# Edits to a minibinder against a bacterial AAA family ATPase

Target, a bacterial AAA family ATPase: MATEQTPEPANIVLRRFFETSESARKAASHLKAPAEVGVRFTDVAGEYRFTLVDGKPRFLDGKAIDPDFELTMAPGAVNAIASKPDADVGDLGILFFQHIIAQDPQSKIGVKLHSGLLKLTKRGWFGVMMSGGAKVIGWMAAKGLKGPSAIAHALGRLRKG

Starting binder: HKHDDDDDDEDFKKIIYLFLLAEVIRAIKYLKKSKIGKKAKKKQKKKIKEKLETLIALIEEDDDDDEDDDEIKKELKEILKKLLRKFLQ

All structures and binding outcomes were computed rather than measured.

## Mutant 1

The binder's edits were histidine 3 to methionine, leucine 20 to methionine and isoleucine 72 to leucine. His3 had no lasting contact, Leu20 (first helix) met target Ile137, and Ile72 (third helix) met target Gly116. The variant was predicted to show stronger binding than the starting design and became the reference. Met3 stayed free and Met20 only grazed the target, but Leu72 added target Leu117, a hydrophobic pairing that may have helped.

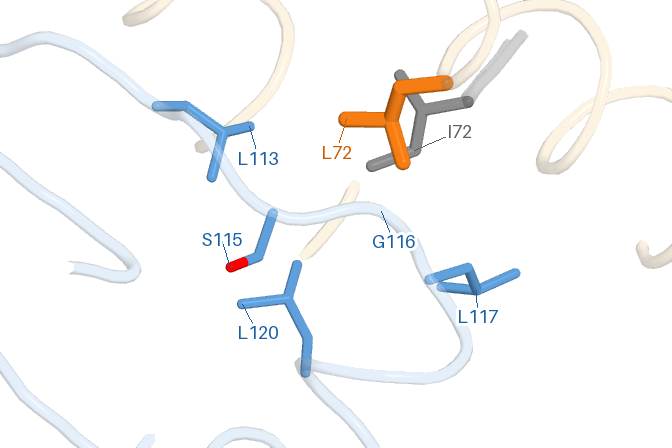
Isoleucine 72 to leucine near target Gly116 and Leu117, with the old side chain gray, the new one orange and target residues blue. In every panel, a dashed line is a polar contact in that particular model; some don't hold up in repeat predictions, and the text doesn't count them.

## Mutant 2

Aspartate 9 to phenylalanine, lysine 13 to tyrosine and alanine 57 to tyrosine were examined. Loop residue Asp9 had grazed target Arg159, and the others were free. Predicted binding was greatly diminished. The rings reached target Leu158, Leu155 and Pro148, respectively, but binder Asp8 lost its salt bridge to target Lys112, and binder Ile25 left target Phe126. Peripheral bulk may have disturbed the central fit.

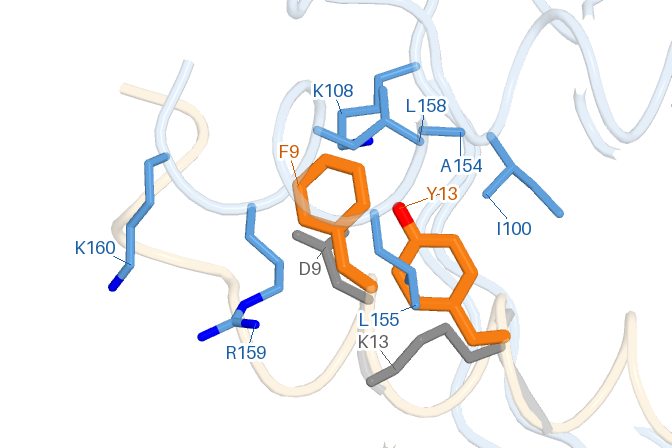
Aspartate 9 to phenylalanine and lysine 13 to tyrosine near target Leu155, Leu158 and Arg159.

## Mutant 3

This mutant combined aspartate 8 to glutamate, aspartate 9 to glutamate and isoleucine 15 to leucine. Asp8 had paired with target Lys112, Asp9 had grazed Arg159, and Ile15 had nestled against target Phe69, Phe97 and Val111. It was expected to bind less avidly than the reference. Glu8 switched to target Arg159 and Glu9 met Ala152, suggesting a rearranged loop. Leu15 kept the same partners.

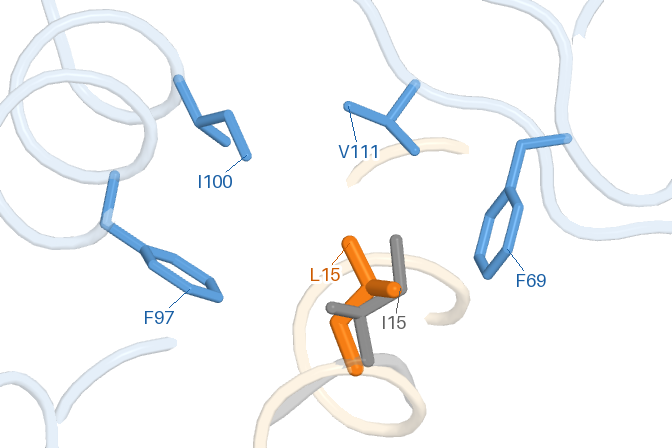
Isoleucine 15 to leucine among target Phe69, Phe97 and Val111.

## Mutant 4

The edits were aspartate 11 to alanine, lysine 13 to proline and leucine 58 to serine. Asp11 had touched target Lys112 and hydrogen-bonded to the Leu113 backbone, Lys13 was free, and Leu58 (second helix) met target Ile151. The prediction: a worse binder. Ala11 lost the hydrogen bond, and Ser58 traded Ile151 for target Pro148 and a hydrogen bond to Ser149. Proline may also have strained the first helix.

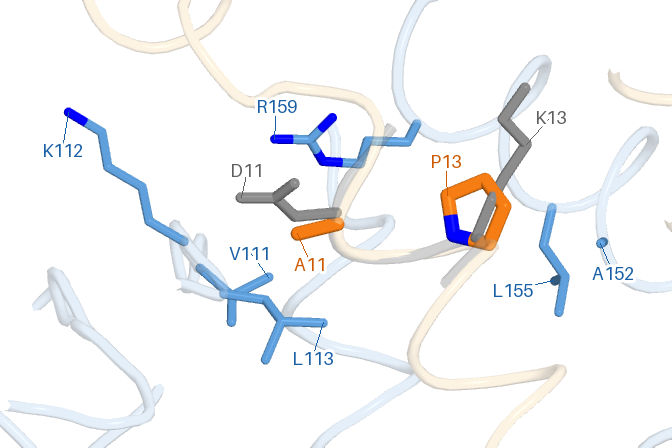
Aspartate 11 to alanine and lysine 13 to proline near target Lys112, Leu113 and Ala152.

## Mutant 5

The edits were aspartate 6 to isoleucine, aspartate 7 to glycine and aspartate 63 to glutamate. Only loop residue Asp7 had contacted the target, lightly, at Lys112. The variant was predicted to show stronger binding and became the reference. Ile6 lay against target Leu145 and formed a backbone hydrogen bond with Lys146, plausibly anchoring the loop, while Gly7 and Glu63 were free. Binder Asp8 lost its salt bridge, which thus seemed dispensable.

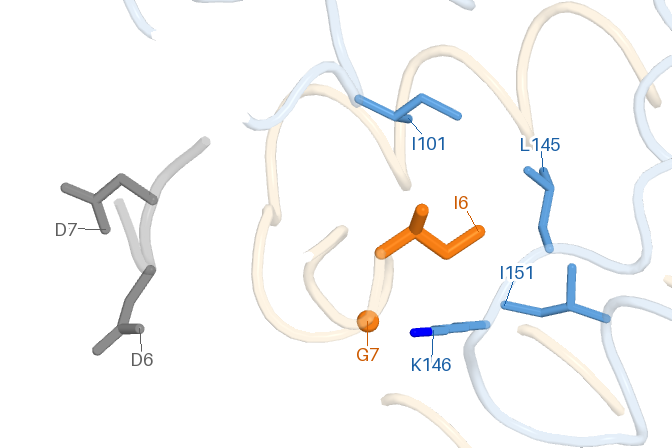
Aspartate 6 to isoleucine and aspartate 7 to glycine near target Leu145 and Lys146, with the old binder laid onto the new pose.

## Mutant 6

Histidine 1 to alanine, leucine 18 to serine and leucine 76 to tryptophan were examined. His1 was free, Leu18 had rested on target Leu120, Phe126 and Met129, and Leu76 had brushed target Leu117. Predicted binding fell sharply, and no reliable complex emerged. A small polar serine probably suited that oily patch poorly, although tryptophan could also have crowded the interface.

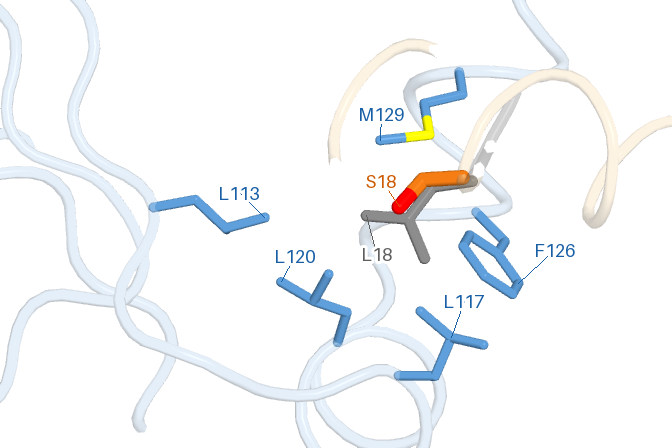
Leucine 18 to serine near target Leu120, Phe126 and Met129.

## Mutant 7

This mutant combined methionine 3 to tyrosine, lysine 29 to leucine and isoleucine 79 to threonine. Met3 had grazed target Lys146, Lys29 had grazed Met130, and Ile79 had leaned on Leu117. It was expected to bind more avidly and became the reference. Tyr3 and Thr79 kept those contacts, while Leu29 settled onto target Met130, perhaps because leucine suited that nonpolar side chain. Binder Asp5 also gained target Ile101, and binder Leu21 gained Leu117.

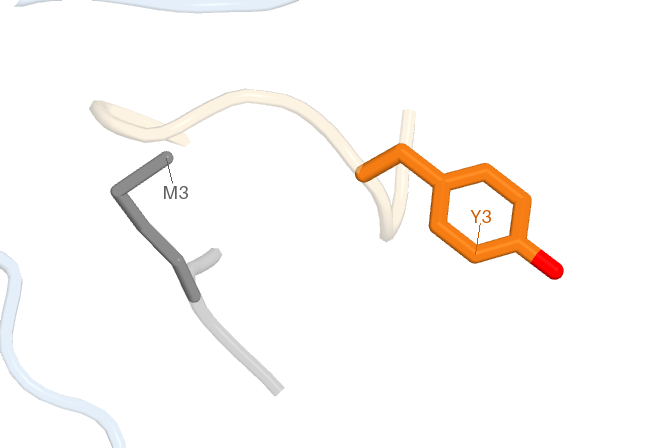
Methionine 3 to tyrosine, with the old binder laid onto the new pose and no target residue near enough to draw.

## Mutant 8

The edits were histidine 1 to methionine, aspartate 11 to valine and glutamate 75 to tryptophan. His1 was free, Asp11 lay against target Lys112 and Leu113, and Glu75 touched target Gly116 and hydrogen-bonded to the Leu117 backbone. The prediction: a far worse binder, with no dependable placement. Both acidic side chains were gone, so lost polar interactions may have mattered.

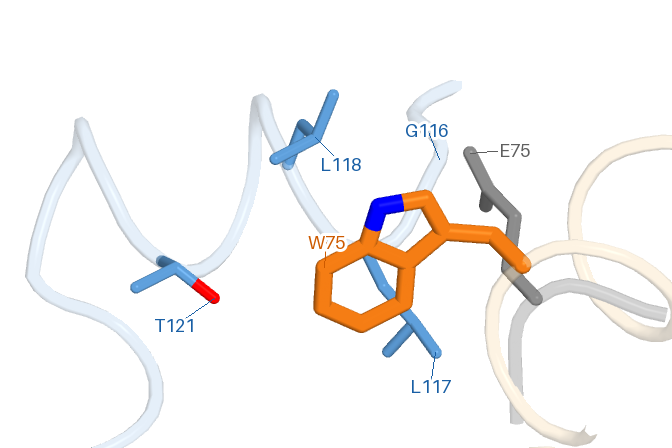
Glutamate 75 to tryptophan near target Gly116 and Leu117.

## Mutant 9

The edits were lysine 13 to methionine, isoleucine 15 to leucine and isoleucine 16 to valine. Lys13 was free, Ile15 met target Phe69, Phe97 and Val111, and Ile16 met Met140. The variant was predicted to show much weaker binding than the reference. Leu15 and Val16 kept their partners and Met13 gained target Ile151, but binder Asp5 let go of target Ile101, Leu145 and Lys146. Small changes in shape may have dislodged the loop.

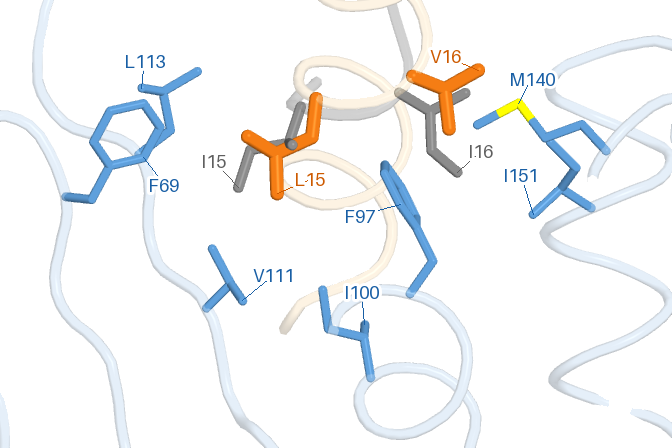
Isoleucine 15 to leucine and isoleucine 16 to valine near target Phe69, Phe97 and Met140.

## Mutant 10

Phenylalanine 19 to leucine, leucine 29 to phenylalanine and glutamate 75 to valine were examined. Phe19 had sat among target Phe97, Met129, Gly133 and Val136, Leu29 on Met130, and Glu75 at Gly116 and Leu117. Predicted binding was greatly diminished. Leu19 kept its neighbours and added target Ile137, but may have filled the space less well. Phe29 lost contact, and Val75 could not form the hydrogen bond.

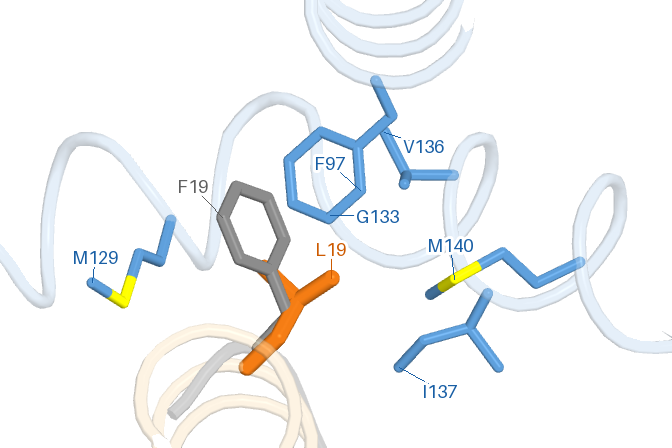
Phenylalanine 19 to leucine among target Phe97, Met129, Gly133 and Val136.

## Mutant 11

This mutant combined phenylalanine 12 to tyrosine, isoleucine 15 to threonine and alanine 57 to isoleucine. Phe12 had met target Phe97, Ile100 and Ile101, Ile15 had met Phe69, Phe97 and Val111, and Ala57 was free. It was expected to bind far less avidly. Tyr12 lost target Phe97, Thr15 kept only that residue, and binder Asp5 detached. Hydroxyl groups probably suited this hydrophobic cluster poorly.

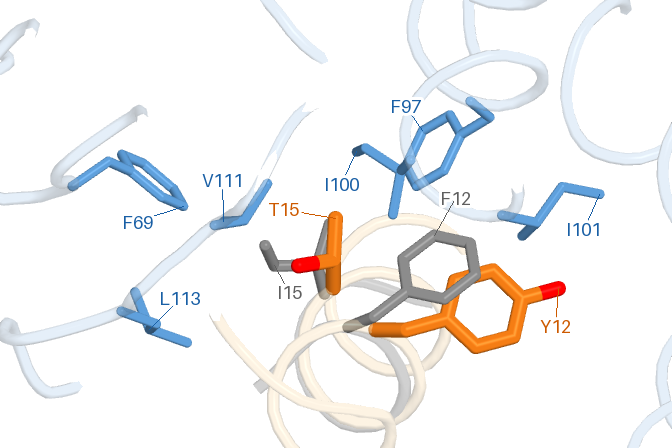
Phenylalanine 12 to tyrosine and isoleucine 15 to threonine near target Phe69, Phe97 and Ile100.

## Mutant 12

The edits were aspartate 9 to glutamine, leucine 18 to methionine and glutamate 23 to lysine. Asp9 had brushed target Ile100 and Val111, Leu18 had rested on Leu120 and Met129, and Glu23 had brushed Ala134 and Ile137. The prediction: a much worse binder. Met18 kept its partners, Gln9 reached target Leu158 and Lys23 met Ile137, but the binder shifted and its Asp5 detached. The contacts singled out no one edit.

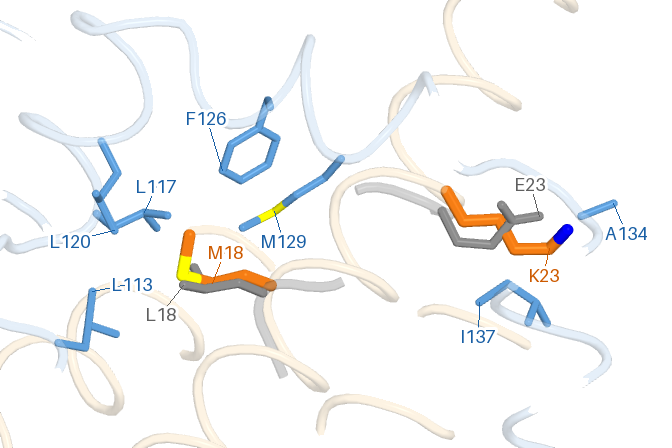
Leucine 18 to methionine and glutamate 23 to lysine near target Leu120, Met129 and Ile137.

## Mutant 13

The edits were glutamate 23 to lysine, leucine 72 to phenylalanine and glutamate 75 to proline. Glu23 had skimmed target Ala134 and Ile137, Leu72 had covered Leu113, Gly116 and Leu117, and Glu75 had bonded to the Leu117 backbone. The variant was predicted to show much weaker binding. Phe72 retained only target Leu113, Pro75 lost the hydrogen bond, and binder Asp5 detached. A rigid ring and a proline probably unsettled the third helix.

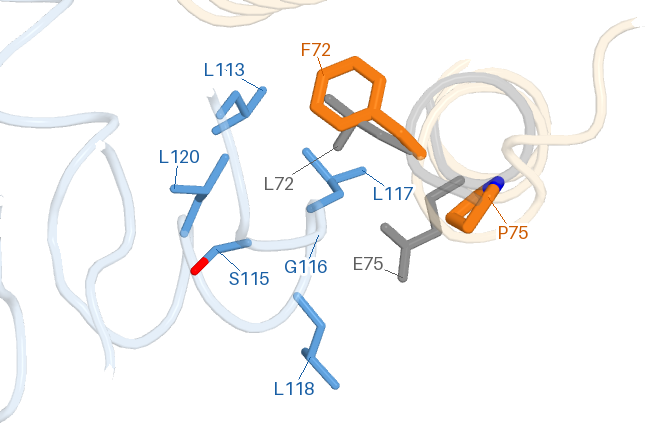
Leucine 72 to phenylalanine and glutamate 75 to proline near target Leu113, Gly116 and Leu117.

## Mutant 14

Leucine 18 to glutamine, glutamate 50 to serine and alanine 57 to methionine were examined. Only Leu18 had held the target, at Leu120 and Met129. Predicted binding dropped steeply, without a credible complex. As with serine earlier, burying a polar group at position 18 was a likely cause.

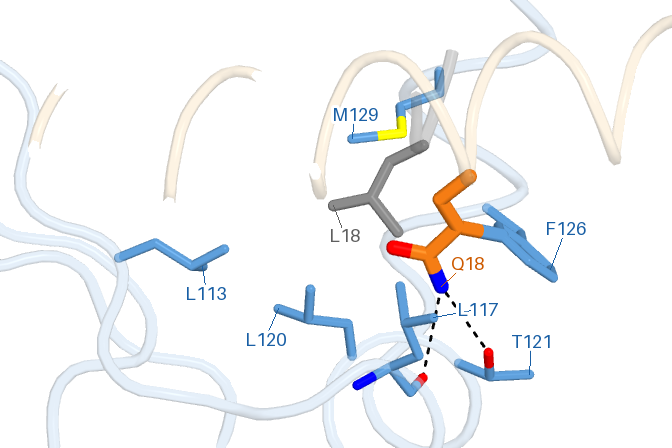
Leucine 18 to glutamine near target Leu120, Phe126 and Met129.

## Mutant 15

This mutant combined aspartate 11 to valine, methionine 20 to isoleucine and alanine 22 to asparagine. Asp11 had touched target Lys112 and Leu113, Met20 had grazed Ile137 and Ile151, and Ala22 had fitted against Phe126 and Met129. It was expected to bind far less avidly and found no reliable position. Asparagine may have been too large and polar, though Val11 had also accompanied the loss in mutant 8.

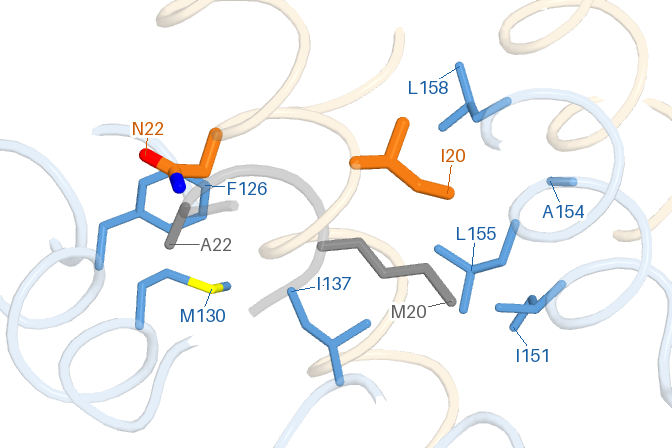
Methionine 20 to isoleucine and alanine 22 to asparagine near target Phe126, Ile137 and Ile151.

## Mutant 16

The edits were aspartate 4 to phenylalanine, lysine 14 to threonine and isoleucine 25 to tryptophan. Asp4 had skimmed target Lys146 to Pro148, Lys14 had met Leu113, and Ile25 had spanned Phe126 and Met130. The prediction: a far worse binder. Thr14 kept its partner, but Trp25 lost target Met130. Phe4 took over target Ile101, possibly displacing binder Asp5, which detached.

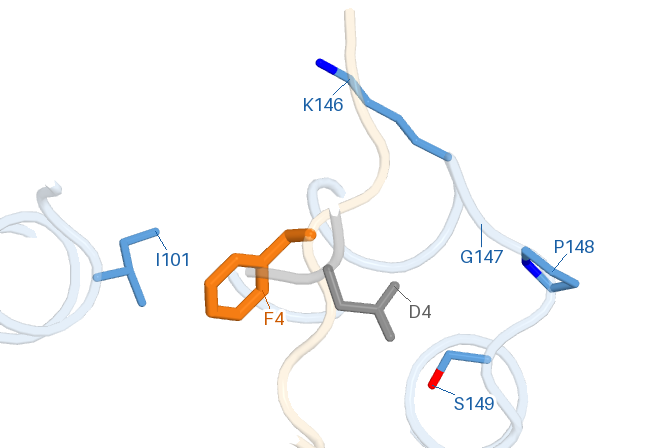
Aspartate 4 to phenylalanine near target Ile101, Lys146 and Pro148.

## Mutant 17

The edits were leucine 58 to aspartate, leucine 72 to methionine and leucine 76 to isoleucine. Leu58 had met target Ala150 and Ile151, Leu72 had covered Leu113, Gly116 and Leu117, and Leu76 had met Leu117. The variant was predicted to show weaker binding. Met72 kept its partners, Ile76 loosened, and the binder shifted, releasing its Asp5. Like serine before it, Asp58 hydrogen-bonded to target Ser149, apparently a poor exchange for hydrophobic contact.

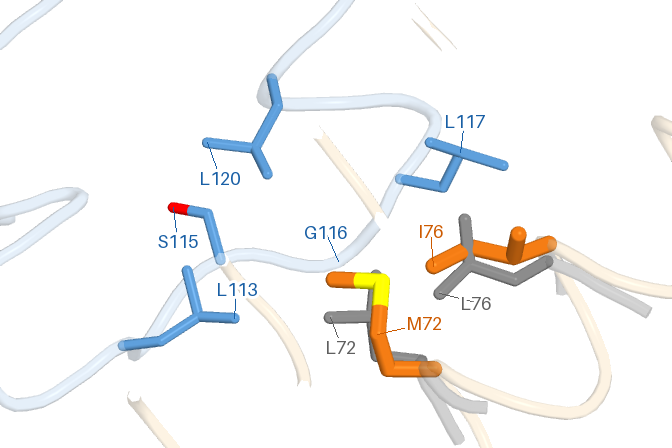
Leucine 72 to methionine and leucine 76 to isoleucine near target Leu113, Gly116 and Leu117.

## What the target wanted

The best design was mutant 7, which carried forward the edits of mutants 1 and 5. Its interface was confidently modelled, and its predicted binding far exceeded that of the starting design.

Final binder: HKYDDIGDDEDFKKIIYLFMLAEVIRAILYLKKSKIGKKAKKKQKKKIKEKLETLIALIEEDEDDDEDDDELKKELKETLKKLLRKFLQ

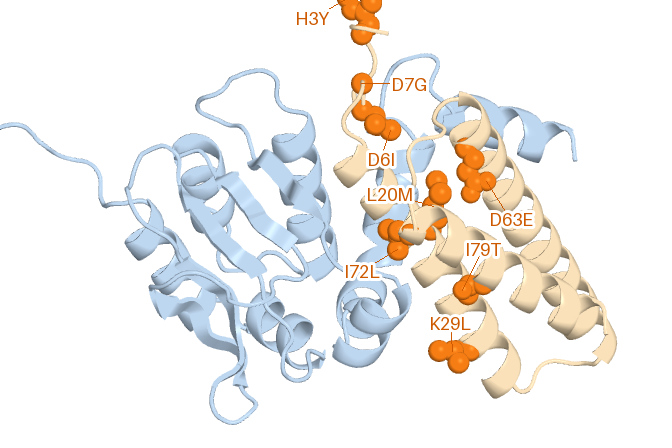
The final complex, with the target pale blue, the binder pale orange and side chains differing from the start as orange spheres.

Because edits came in groups, preferences at single positions remained inferences. The predictions favored a closely fitted hydrophobic face on the binder's first helix: aromatic Phe12 and Phe19 and branched Ile15 around target Phe97, Leu18 against Leu120 and Met129, small Ala22 against Phe126, and aliphatic Ile25 and Leu29 over Met130.

Around that face, they favored binder Leu58 on target Ile151, Leu72 and Leu76 on Leu117, and a loop held by Asp5 and Ile6 at target Leu145 and Lys146. Acidic side chains suited binder positions 11, beside target Lys112, and 75, bonded to the target's Leu117 backbone.

They disfavored polar groups in the hydrophobic face, prolines within helices, aromatic rings at binder positions 25, 29 and 72, and new peripheral contacts gained at the expense of established ones.